Target, protein ElaA from Pararobbsia alpina: MNWTCKTFNELSSTELYQILRARSAVFVVEQSCVRLDIDGKDERAVHLFAHEDGPMPIAAYARLSIGEDDEPEVWVDRLFTNAQRRGDGTAETLLEHVQHEVARRWPEHRVRLSAPTFLKAFYEQFRFKKIDGPYLDHGIPHIGMSWRAPVNVEVAVPTRAGRVLRRAPSSMGML

Starting minibinder: MKKLEVLVDEIFDSKNPKEVIESFSKEEQKMVLDSFEKFFKSPLISDAKKQLEELIEFLEELQNQ

Backbone model:
């Protein structure tokens, strides 16, 4: 299983097709939801996905979008795992990759998502907190949740100070 | 009668979701059950699915009383 994170323009046409096919299968067909899944946000988004061999090669996916109103927020949506990957830890790995990529790309942005309320405990494991709601989204109870990457003074100071060496000796000796 | 999203929020905000469910009317319990069954068919994460199965079974028991 190969993890990839690409802007829209970095996607091959094959990668884009596979992503959109998988999203349609999940969010329109599996969820039985009449919605415009291809909603005009993909061209400005970053696409995080796991690729594997087989007929449905997108094992996991998330879309990462910067807010257009200059707020320091990243929206995460379209989170799914392939049906064959549910319950095997892939969703947890997807969230780890989301947090890693957002922290790397946008370390000062707050991460936002709209979670089905039934998944509150899952997102809380990843230190997301409820900040909004409750509300309905396509008839399903949802809450707004947010997460912010841990502040690292070395990330906010000269780039050399943010290197691995300071982390390794200061906290746990890299147990 | 409380709105669906408020009922569900109370359940998942509680350390004792079954006691919260028991405090709802039969009609409110039915509305929550229908919502849980609809979401159960969506692309769930394994641990949330297990909890949802337990609450669905509990709600079914209450509806049959």
């Amino acid at each position: 299983m190969n993890w990839t994170c690409k802007t829209f323009n970095e996607l091959s046409s094959t990668e884009l097709y596979q992503i959109l096919r998988a999203r349609s299968a999940v969010f329109v067909v599996e969820q039985s939801c009449v919605r415009l899944d291809i909603d005009g946000k993909d061209e400005r988004a970053v696409h995080l996905f796991a690729h594997e061999d087989g007929p449905m090669p997108i094992a996991a996916y998330a879309r990462l979008s910067i807010g257009e109103d200059d707020e320091p927020e990243v929206w995460v949506d379209r989170l799914f795992t392939n049906a064959q990957r549910r319950g095997d830890g892939t969703a947890e790995t997807l969230l780890e990759h989301v947090q890693h990529e957002v922290a790397r790309r946008w370390p000062e942005h707050r991460v936002r998502l709209s979670a089905p309320t039934f998944l509150k405990a899952f997102y809380e494991q990843f230190r997301f907190k409820k900040i909004d709601g409750p509300y309905l989204d396509h008839g399903i109870p949802h809450i707004g949740m947010s997460w912010r990457a841990p502040v690292n003074v070395e990330v906010a100071v000269p780039t050399r100070a943010g290197r691995v060496l300071r982390r390794a000796p200061s906290s746990m000796g890299m147990l | 009668m409380k709105k669906l999203e408020v009922l569900v929020d109370e359940i998942f905000d509680s350390k004792n979701p079954k006691e919260v469910i028991e405090s709802f009317s039969k009609e409110e319990q039915k509305m929550v059950l229908d919502s849980f069954e609809k979401f159960f068919k969506s692309p769930l994460i394994s641990d949330a699915k297990k909890q949802l199965e337990e609450l669905i079974e509990f709600l079914e028991e209450l509806q049959n009383q």

The site had two parts. The binder's first helix lay against target Thr117, Phe118 and the stretch from Pro134 to Pro141, with binder Asp9 and Asp13 forming salt bridges to target Lys130 and Lys120. A binder loop, carrying Phe39, Pro43 and Ile45, reached target Phe118, Ile140, Val26, Ala91, Leu119 and Phe122.

All structures, and all gains, losses and neutral effects, were computed estimates rather than measurements. Each mutant was built on and compared with the baseline, the best design up to that point. Residues numbered above 65 belong to the target, and lower numbers to the binder unless marked otherwise.

Within the binder, the L4E and E5Y substitutions decreased predicted affinity. Leu4 had packed on target Pro141, whereas Glu4 only grazed it, Leu136 and Gly139. Tyr5 kept all the partners of Glu5: Pro134, Tyr135, Leu136 and Pro141. A carboxylate probably suited the nonpolar spot at position 4 poorly, although losing the charge at 5 may also have mattered.

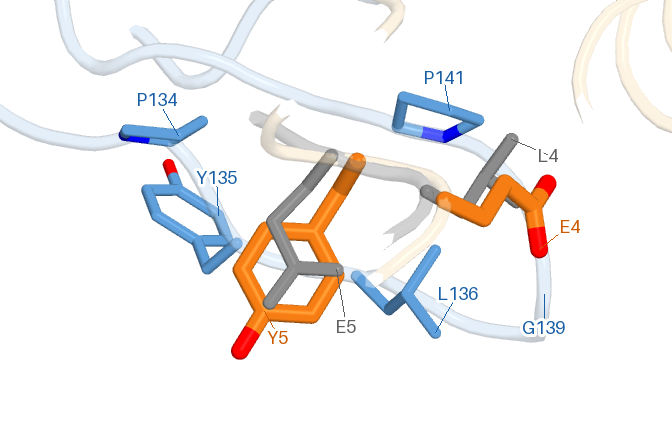
E5Y and L4E near target Tyr135 and Pro141, with old side chains gray, new ones orange and target residues blue. In every panel, a dashed line is a polar contact in that particular model; only those that persist from model to model count as bonds in the text.

Introducing E5R, F36W and F39N lowered predicted affinity sharply. No reliable pose emerged, so the new contacts could not be read. Phe39 had rested on target Phe118 and Ile140, a hydrophobic surface that a small amide would cover poorly. The charge reversal at 5 was another suspect, as was added bulk at 36, in the third helix, where Phe had made no stable target contact.

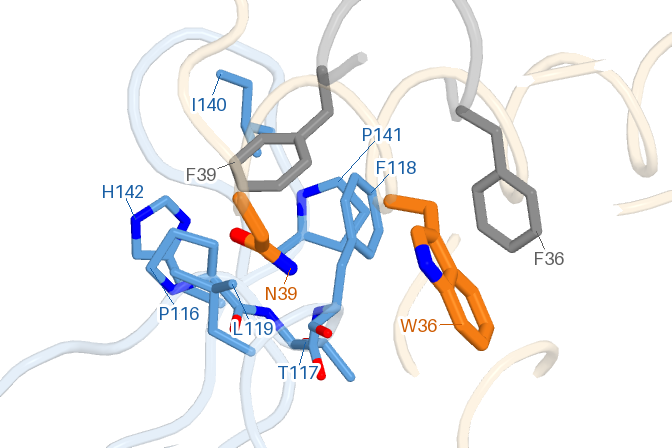
F39N and F36W laid onto the earlier pose, near target Phe118 and Ile140.

L4N with L52V gave a worse binder in the model. Asn4 lost the firm packing on target Pro141, while position 52, in the fourth helix, only brushed Phe118 with either residue. Lys38 gained a hydrogen bond to the His138 backbone and packed on Ile140, evidently without compensating. A polar residue at 4 again looked the likelier cause.

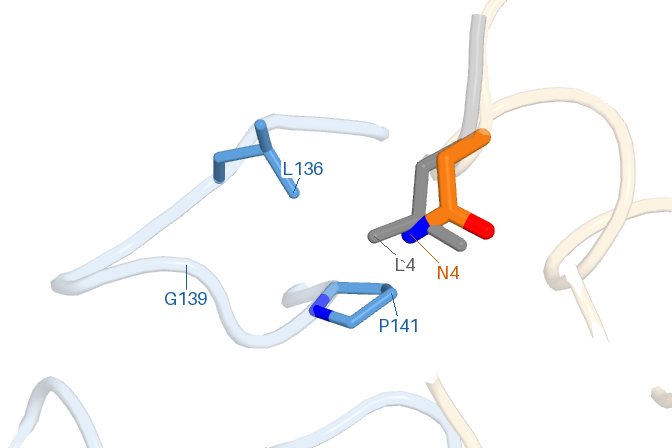
L4N beside target Leu136, Gly139 and Pro141.

For the loop substitutions F40H and I45V, the computed consequence for complex formation was a gain. The contacts did not explain it. Neither Phe40 nor His40 held a stable target contact, and Val45 merely skimmed Ala91, where Ile45 had packed on Ala91, Leu119 and Phe122. Both substitutions entered the baseline.

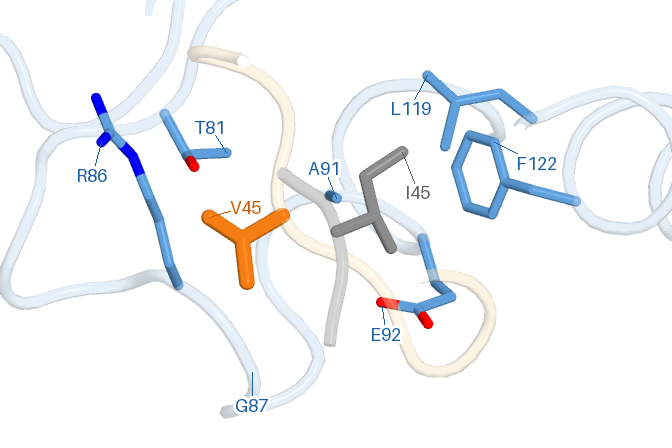
I45V near target Ala91, Leu119 and Phe122.

Carrying L4V, D9F and P43H, the binder was impaired in predicted binding. The shorter Val4 no longer reached target Pro141. Phe9 spread over Thr117, Lys120, Lys130, Pro134 and Ile143 but gave up the salt bridge to Lys130. His43 kept a backbone hydrogen bond to Arg86 and lost the packing on target Val26. Any of these losses could have outweighed the new aromatic contacts.

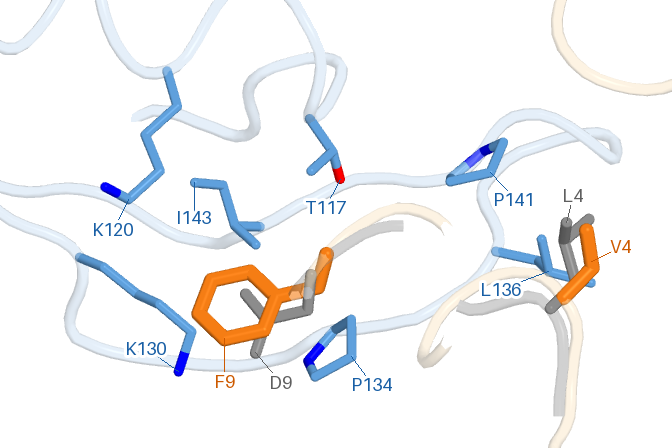
D9F and L4V near target Lys130, Pro134 and Pro141.

The E5R and S46R substitutions greatly decreased modelled affinity. As with the previous Arg5 mutant, the complex could not be placed with confidence. Ser46, in the loop, had made no lasting contact, whereas Glu5 had lain along target Pro134 to Leu136. The shared substitution pointed toward Arg5, without clearing Arg46.

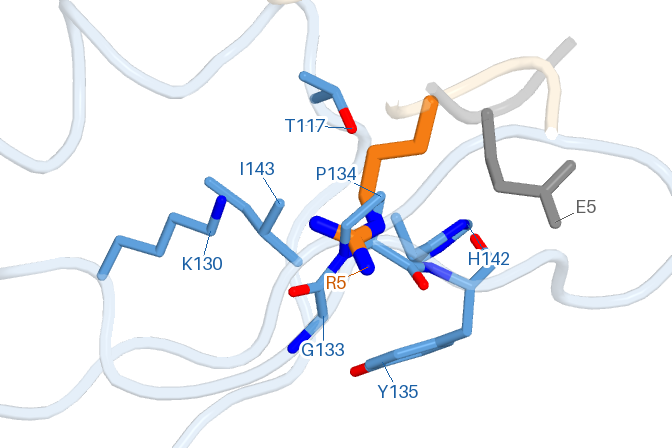
E5R laid onto the earlier pose, near target Lys130, Pro134 and Tyr135.

Introducing L4Y and S46V lowered predicted affinity. Tyr4 packed on target Leu136 and Pro141 and hydrogen-bonded to the Gly139 backbone, while Val46 gained Arg86 and Gly87. Leu44 traded Leu119 for Leu79. The added contacts did not account for the decline, though the disturbed loop may have contributed.

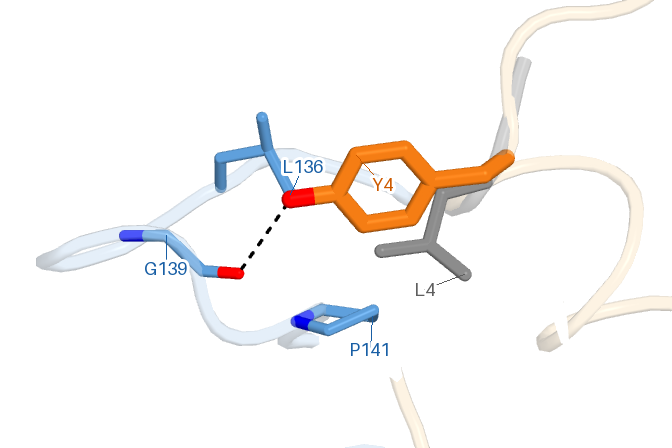
L4Y beside target Leu136, Gly139 and Pro141.

E5L, F12I and F39R together made a much worse binder by prediction. Leu5 and Leu4 both lost target Pro141. Ile12, in the first helix, kept Thr117 and gained Lys120 but left Phe118. Arg39 also left Phe118 and scarcely met Ile140. Removing both aromatic partners of Phe118 was plausibly costly, and new loop contacts with Ile140 and target Glu30 and Gln31 did not make up the deficit.

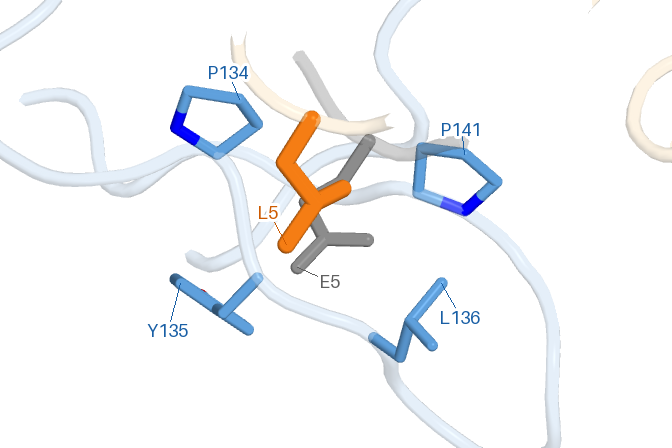
E5L against target Pro134, Tyr135, Leu136 and Pro141.

With V8Y and V45Y, the model showed essentially no difference in complex formation. Tyr8, in the first helix, packed on target Thr117 and Pro141 just as Val8 had. Tyr45 reached Phe122, while Leu44 moved from Leu119 to Phe80. Both positions seemed to have room for a ring without needing one.

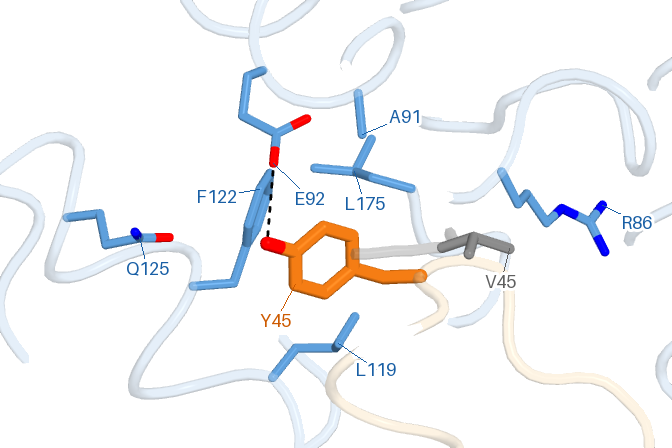
V45Y near target Ala91, Leu119 and Phe122.

Carrying V8I and K41E, the binder was about unchanged in predicted binding. Ile8 kept the partners of Val8, and Glu41 lost only a faint contact with target Glu30. Pro43 gained a backbone hydrogen bond with Thr81 and Leu44 shifted from Leu119 to Leu79 and Phe80, but Glu5 lost Pro141. These small changes may have cancelled.

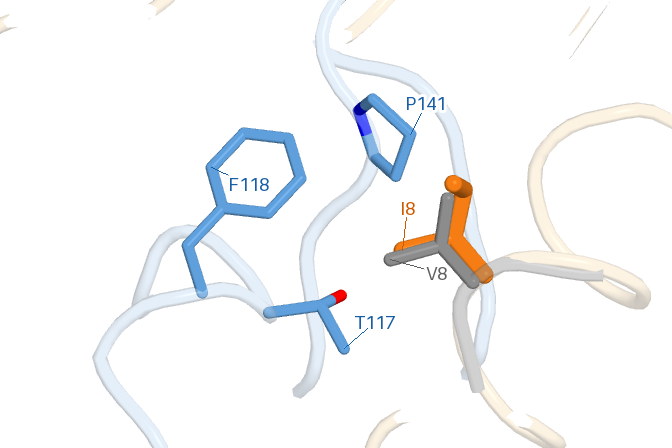
V8I beside target Thr117, Phe118 and Pro141.

The L4W, V8L and V45Y substitutions strongly decreased predicted affinity. The pose shifted: Trp4 lay on target Leu136 and Pro141, Leu8 exchanged Thr117 for Phe118, and Tyr45 moved to Pro116 and Phe118. Glu5 lost Tyr135 and Leu44 lost Leu119, although Asp13 gained a salt bridge to Lys130. Since Tyr45 had been tolerated before, the bulkier helix face was the likelier source of trouble.

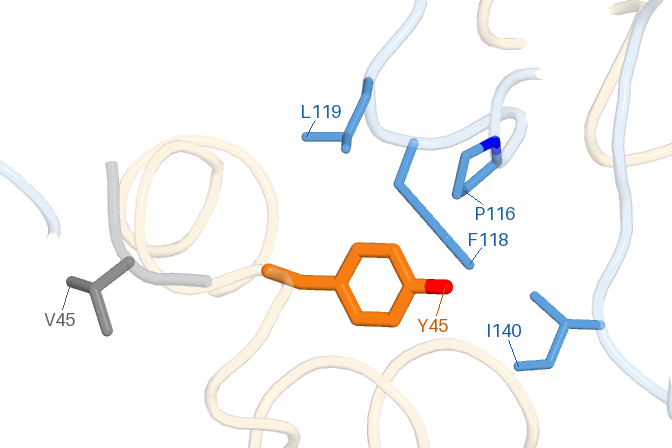
V45Y near target Pro116 and Phe118, with the old binder laid onto the new pose.

Introducing V45I and L52R kept computed affinity about level. Ile45 recovered target Leu119 and Phe122, and Arg52 packed on Phe118 as Leu52 had in the baseline. The loop backbone gained hydrogen bonds to Thr81 and Arg86, while Leu44 lost Leu119. That Ile45 could return at no net cost hinted that His40 had mattered more in the earlier gain.

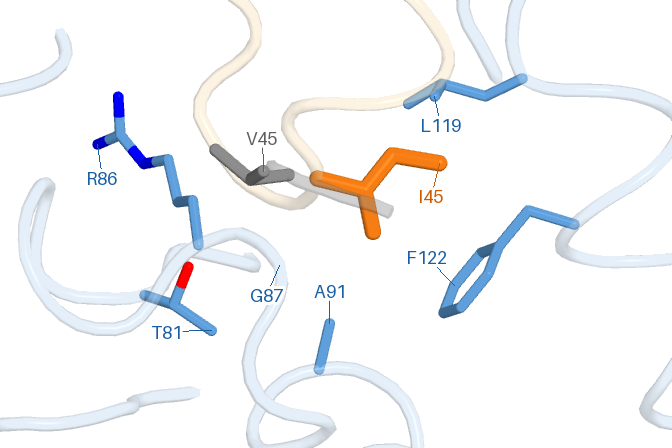
V45I near target Ala91, Leu119 and Phe122.

H40F with P43Y gave a worse binder in the calculation. Tyr43 packed on target Arg86 but lost proline's contact with target Val26 and its backbone hydrogen bond to Arg86. Leu44 gained Phe80, and position 40 still had no stable partner. The result fitted a preference for His40, but the lost Pro43 contacts could equally explain it.

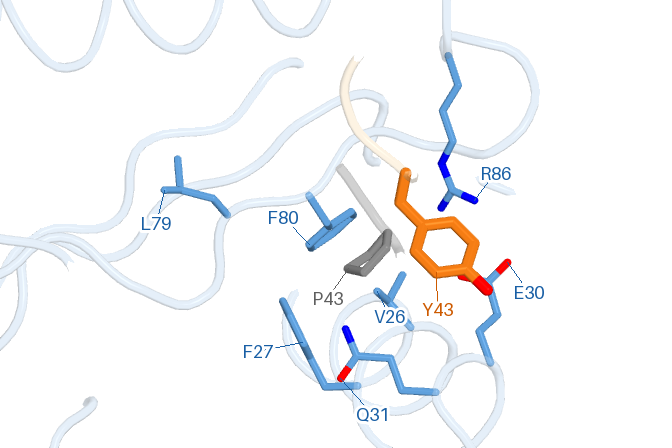
P43Y near target Val26, Phe80 and Arg86.

For S42H and D47E, the predicted effect on complex formation was negligible. His42 added target Leu119 to serine's contact with Phe118, while Leu44 left Leu119 for Phe80, so Leu119 mostly changed partners. Glu47, in the fourth helix, no longer sat near the like charge of Glu92, suggesting that this repulsion had cost little.

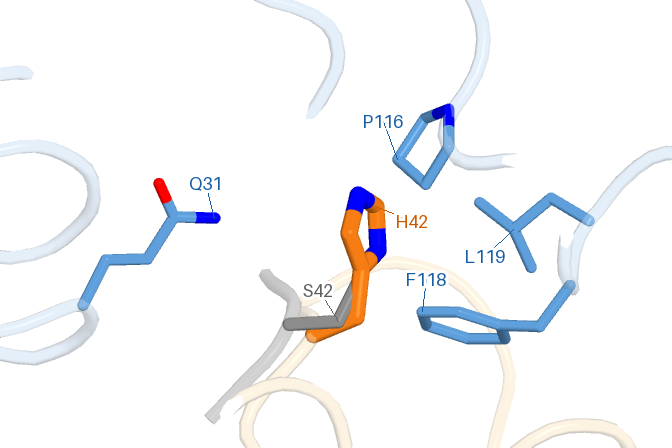
S42H near target Phe118 and Leu119.

Carrying K41D, P43L and S46G, the binder was improved in predicted binding. The loop rearranged. Leu43 left target Val26 and Arg86 for the nonpolar Leu79, Phe80 and Ala91, and Asp41 packed on Phe118. Ser42 gained Phe80 and a hydrogen bond to the Leu79 backbone, His40 met target Gln31, and Leu44 lost Leu119. Gly46 made no stable contact but may have let the loop turn. All three substitutions joined the baseline, their shares unresolved.

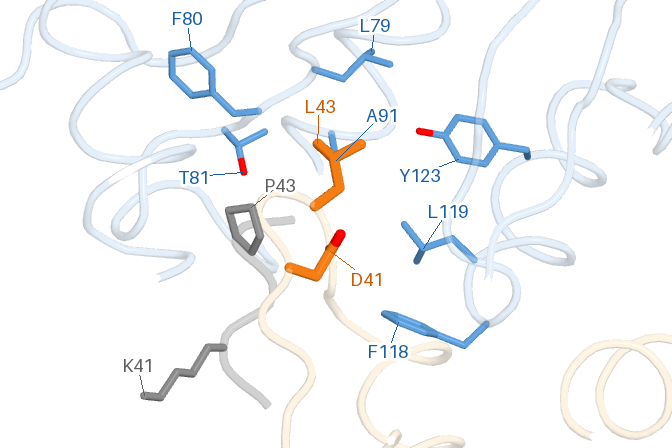
P43L and K41D near target Leu79, Phe80 and Phe118, with the old binder laid onto the new pose.

The E5R and D9N substitutions markedly decreased predicted affinity. Arg5 kept target Pro134 to Leu136 but lost Pro141, and Asn9 replaced the salt bridge to Lys130 with a hydrogen bond. Removing two negative charges and adding a positive one probably made this helix a poor match for a surface bearing Lys120 and Lys130.

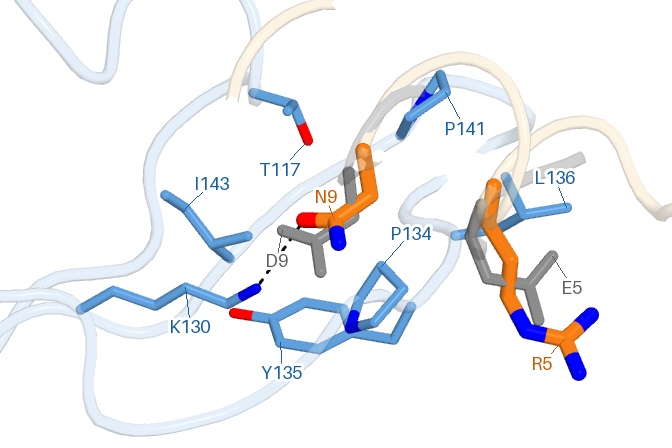
E5R and D9N near target Lys130, Pro134 and Pro141.

Introducing E5D and L44F left modelled affinity much as it was. Asp5 lost target Pro141, Leu4 gained Leu136, and Phe44 formed a backbone hydrogen bond with Gly87 where Leu44 had lacked a stable contact. Asp5 had the same partners as Arg5 and Leu5, which suggested that charge mattered more here than reach, although no salt bridge appeared at this position.

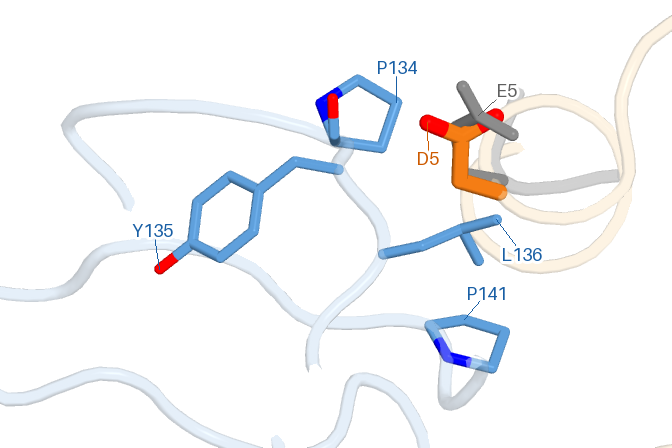
E5D beside target Pro134, Tyr135, Leu136 and Pro141.

F39Y, L43Y and V45Q produced no real change in predicted binding. Tyr39 kept target Phe118 and Ile140, exchanging Pro116 for Pro141. Tyr43 moved from Leu79, Phe80 and Ala91 to Pro116 and Phe118, and Gln45 packed on Arg86. Asp41 lost Phe118, and Ser42 lost Leu79 and Phe80. The loop apparently had another, comparable way to cover nonpolar surface.

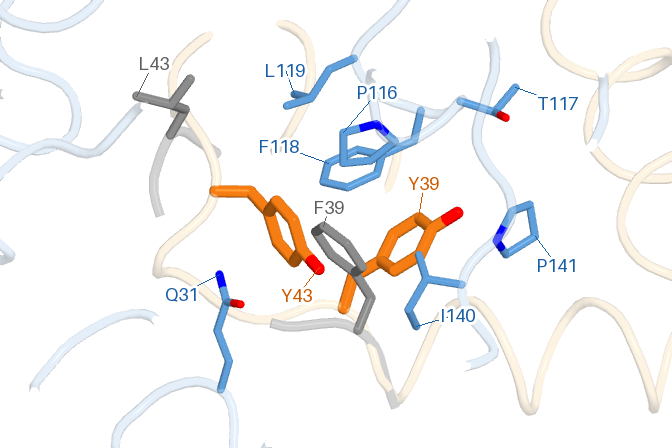
L43Y and F39Y near target Pro116, Phe118 and Ile140.

For F12Y and S42P, the computed consequence for complex formation was a gain. Tyr12 kept target Thr117 and Phe118. Pro42 gave up serine's hydrogen bonds to Leu79 and Arg86, retained Phe80 and a backbone bond to Thr81, and added target Val26. Phe36 reached Phe118, Leu44 regained Leu119, and Asp41 left Phe118. His40 swapped packing on target Gln31 for a backbone hydrogen bond. Proline may have stiffened the loop in a useful shape, but neither substitution was tested alone. Both were kept.

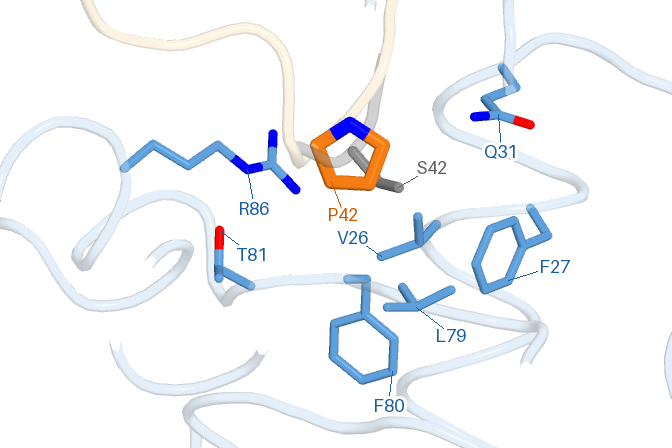
S42P near target Val26, Phe80 and Thr81.

This mutant was the best overall, with a confidently modelled interface and predicted binding far better than at the start. It carried F12Y, F40H, K41D, S42P, P43L, I45V and S46G.

Final minibinder: MKKLEVLVDEIYDSKNPKEVIESFSKEEQKMVLDSFEKFHDPLLVGDAKKQLEELIEFLEELQNQ

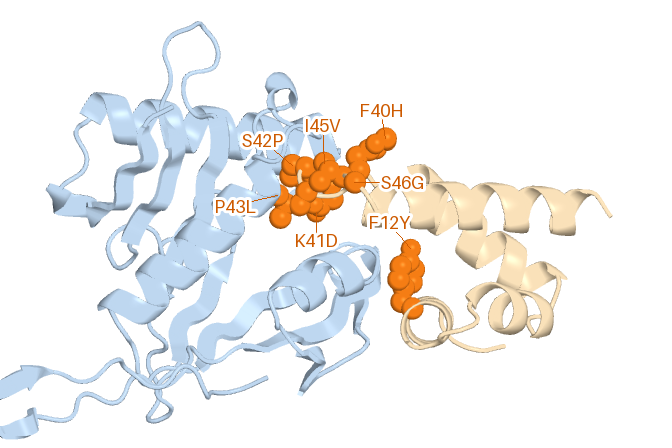
The whole final complex, target pale blue and binder pale orange, with side chains that differ from the start as orange spheres.

For this target, the predictions favored a first helix with Leu4 on Pro141, an acidic residue at 5 along Pro134 to Leu136, and Asp9 and Asp13 facing Lys130 and Lys120. Position 8 accepted Val, Ile or Tyr. Aromatic residues at 12 and 39, joined by Phe36, covered the hydrophobic patch around Phe118. In the loop, the favored combination included His40, with Pro42 and Leu43 on target Val26, Leu79 and Phe80, and Leu44 on Leu119. Positions 45 and 47 were more forgiving.

Although substitutions were always tested in groups, the predictions argued against replacing Leu4, removing the negative charge at 5 or 9, and losing the ring at 12 or 39. Arg5 appeared only in mutants with large predicted losses. They favored preserving the helix's charge and packing while refitting the loop, where extra contacts alone were no guarantee of a gain.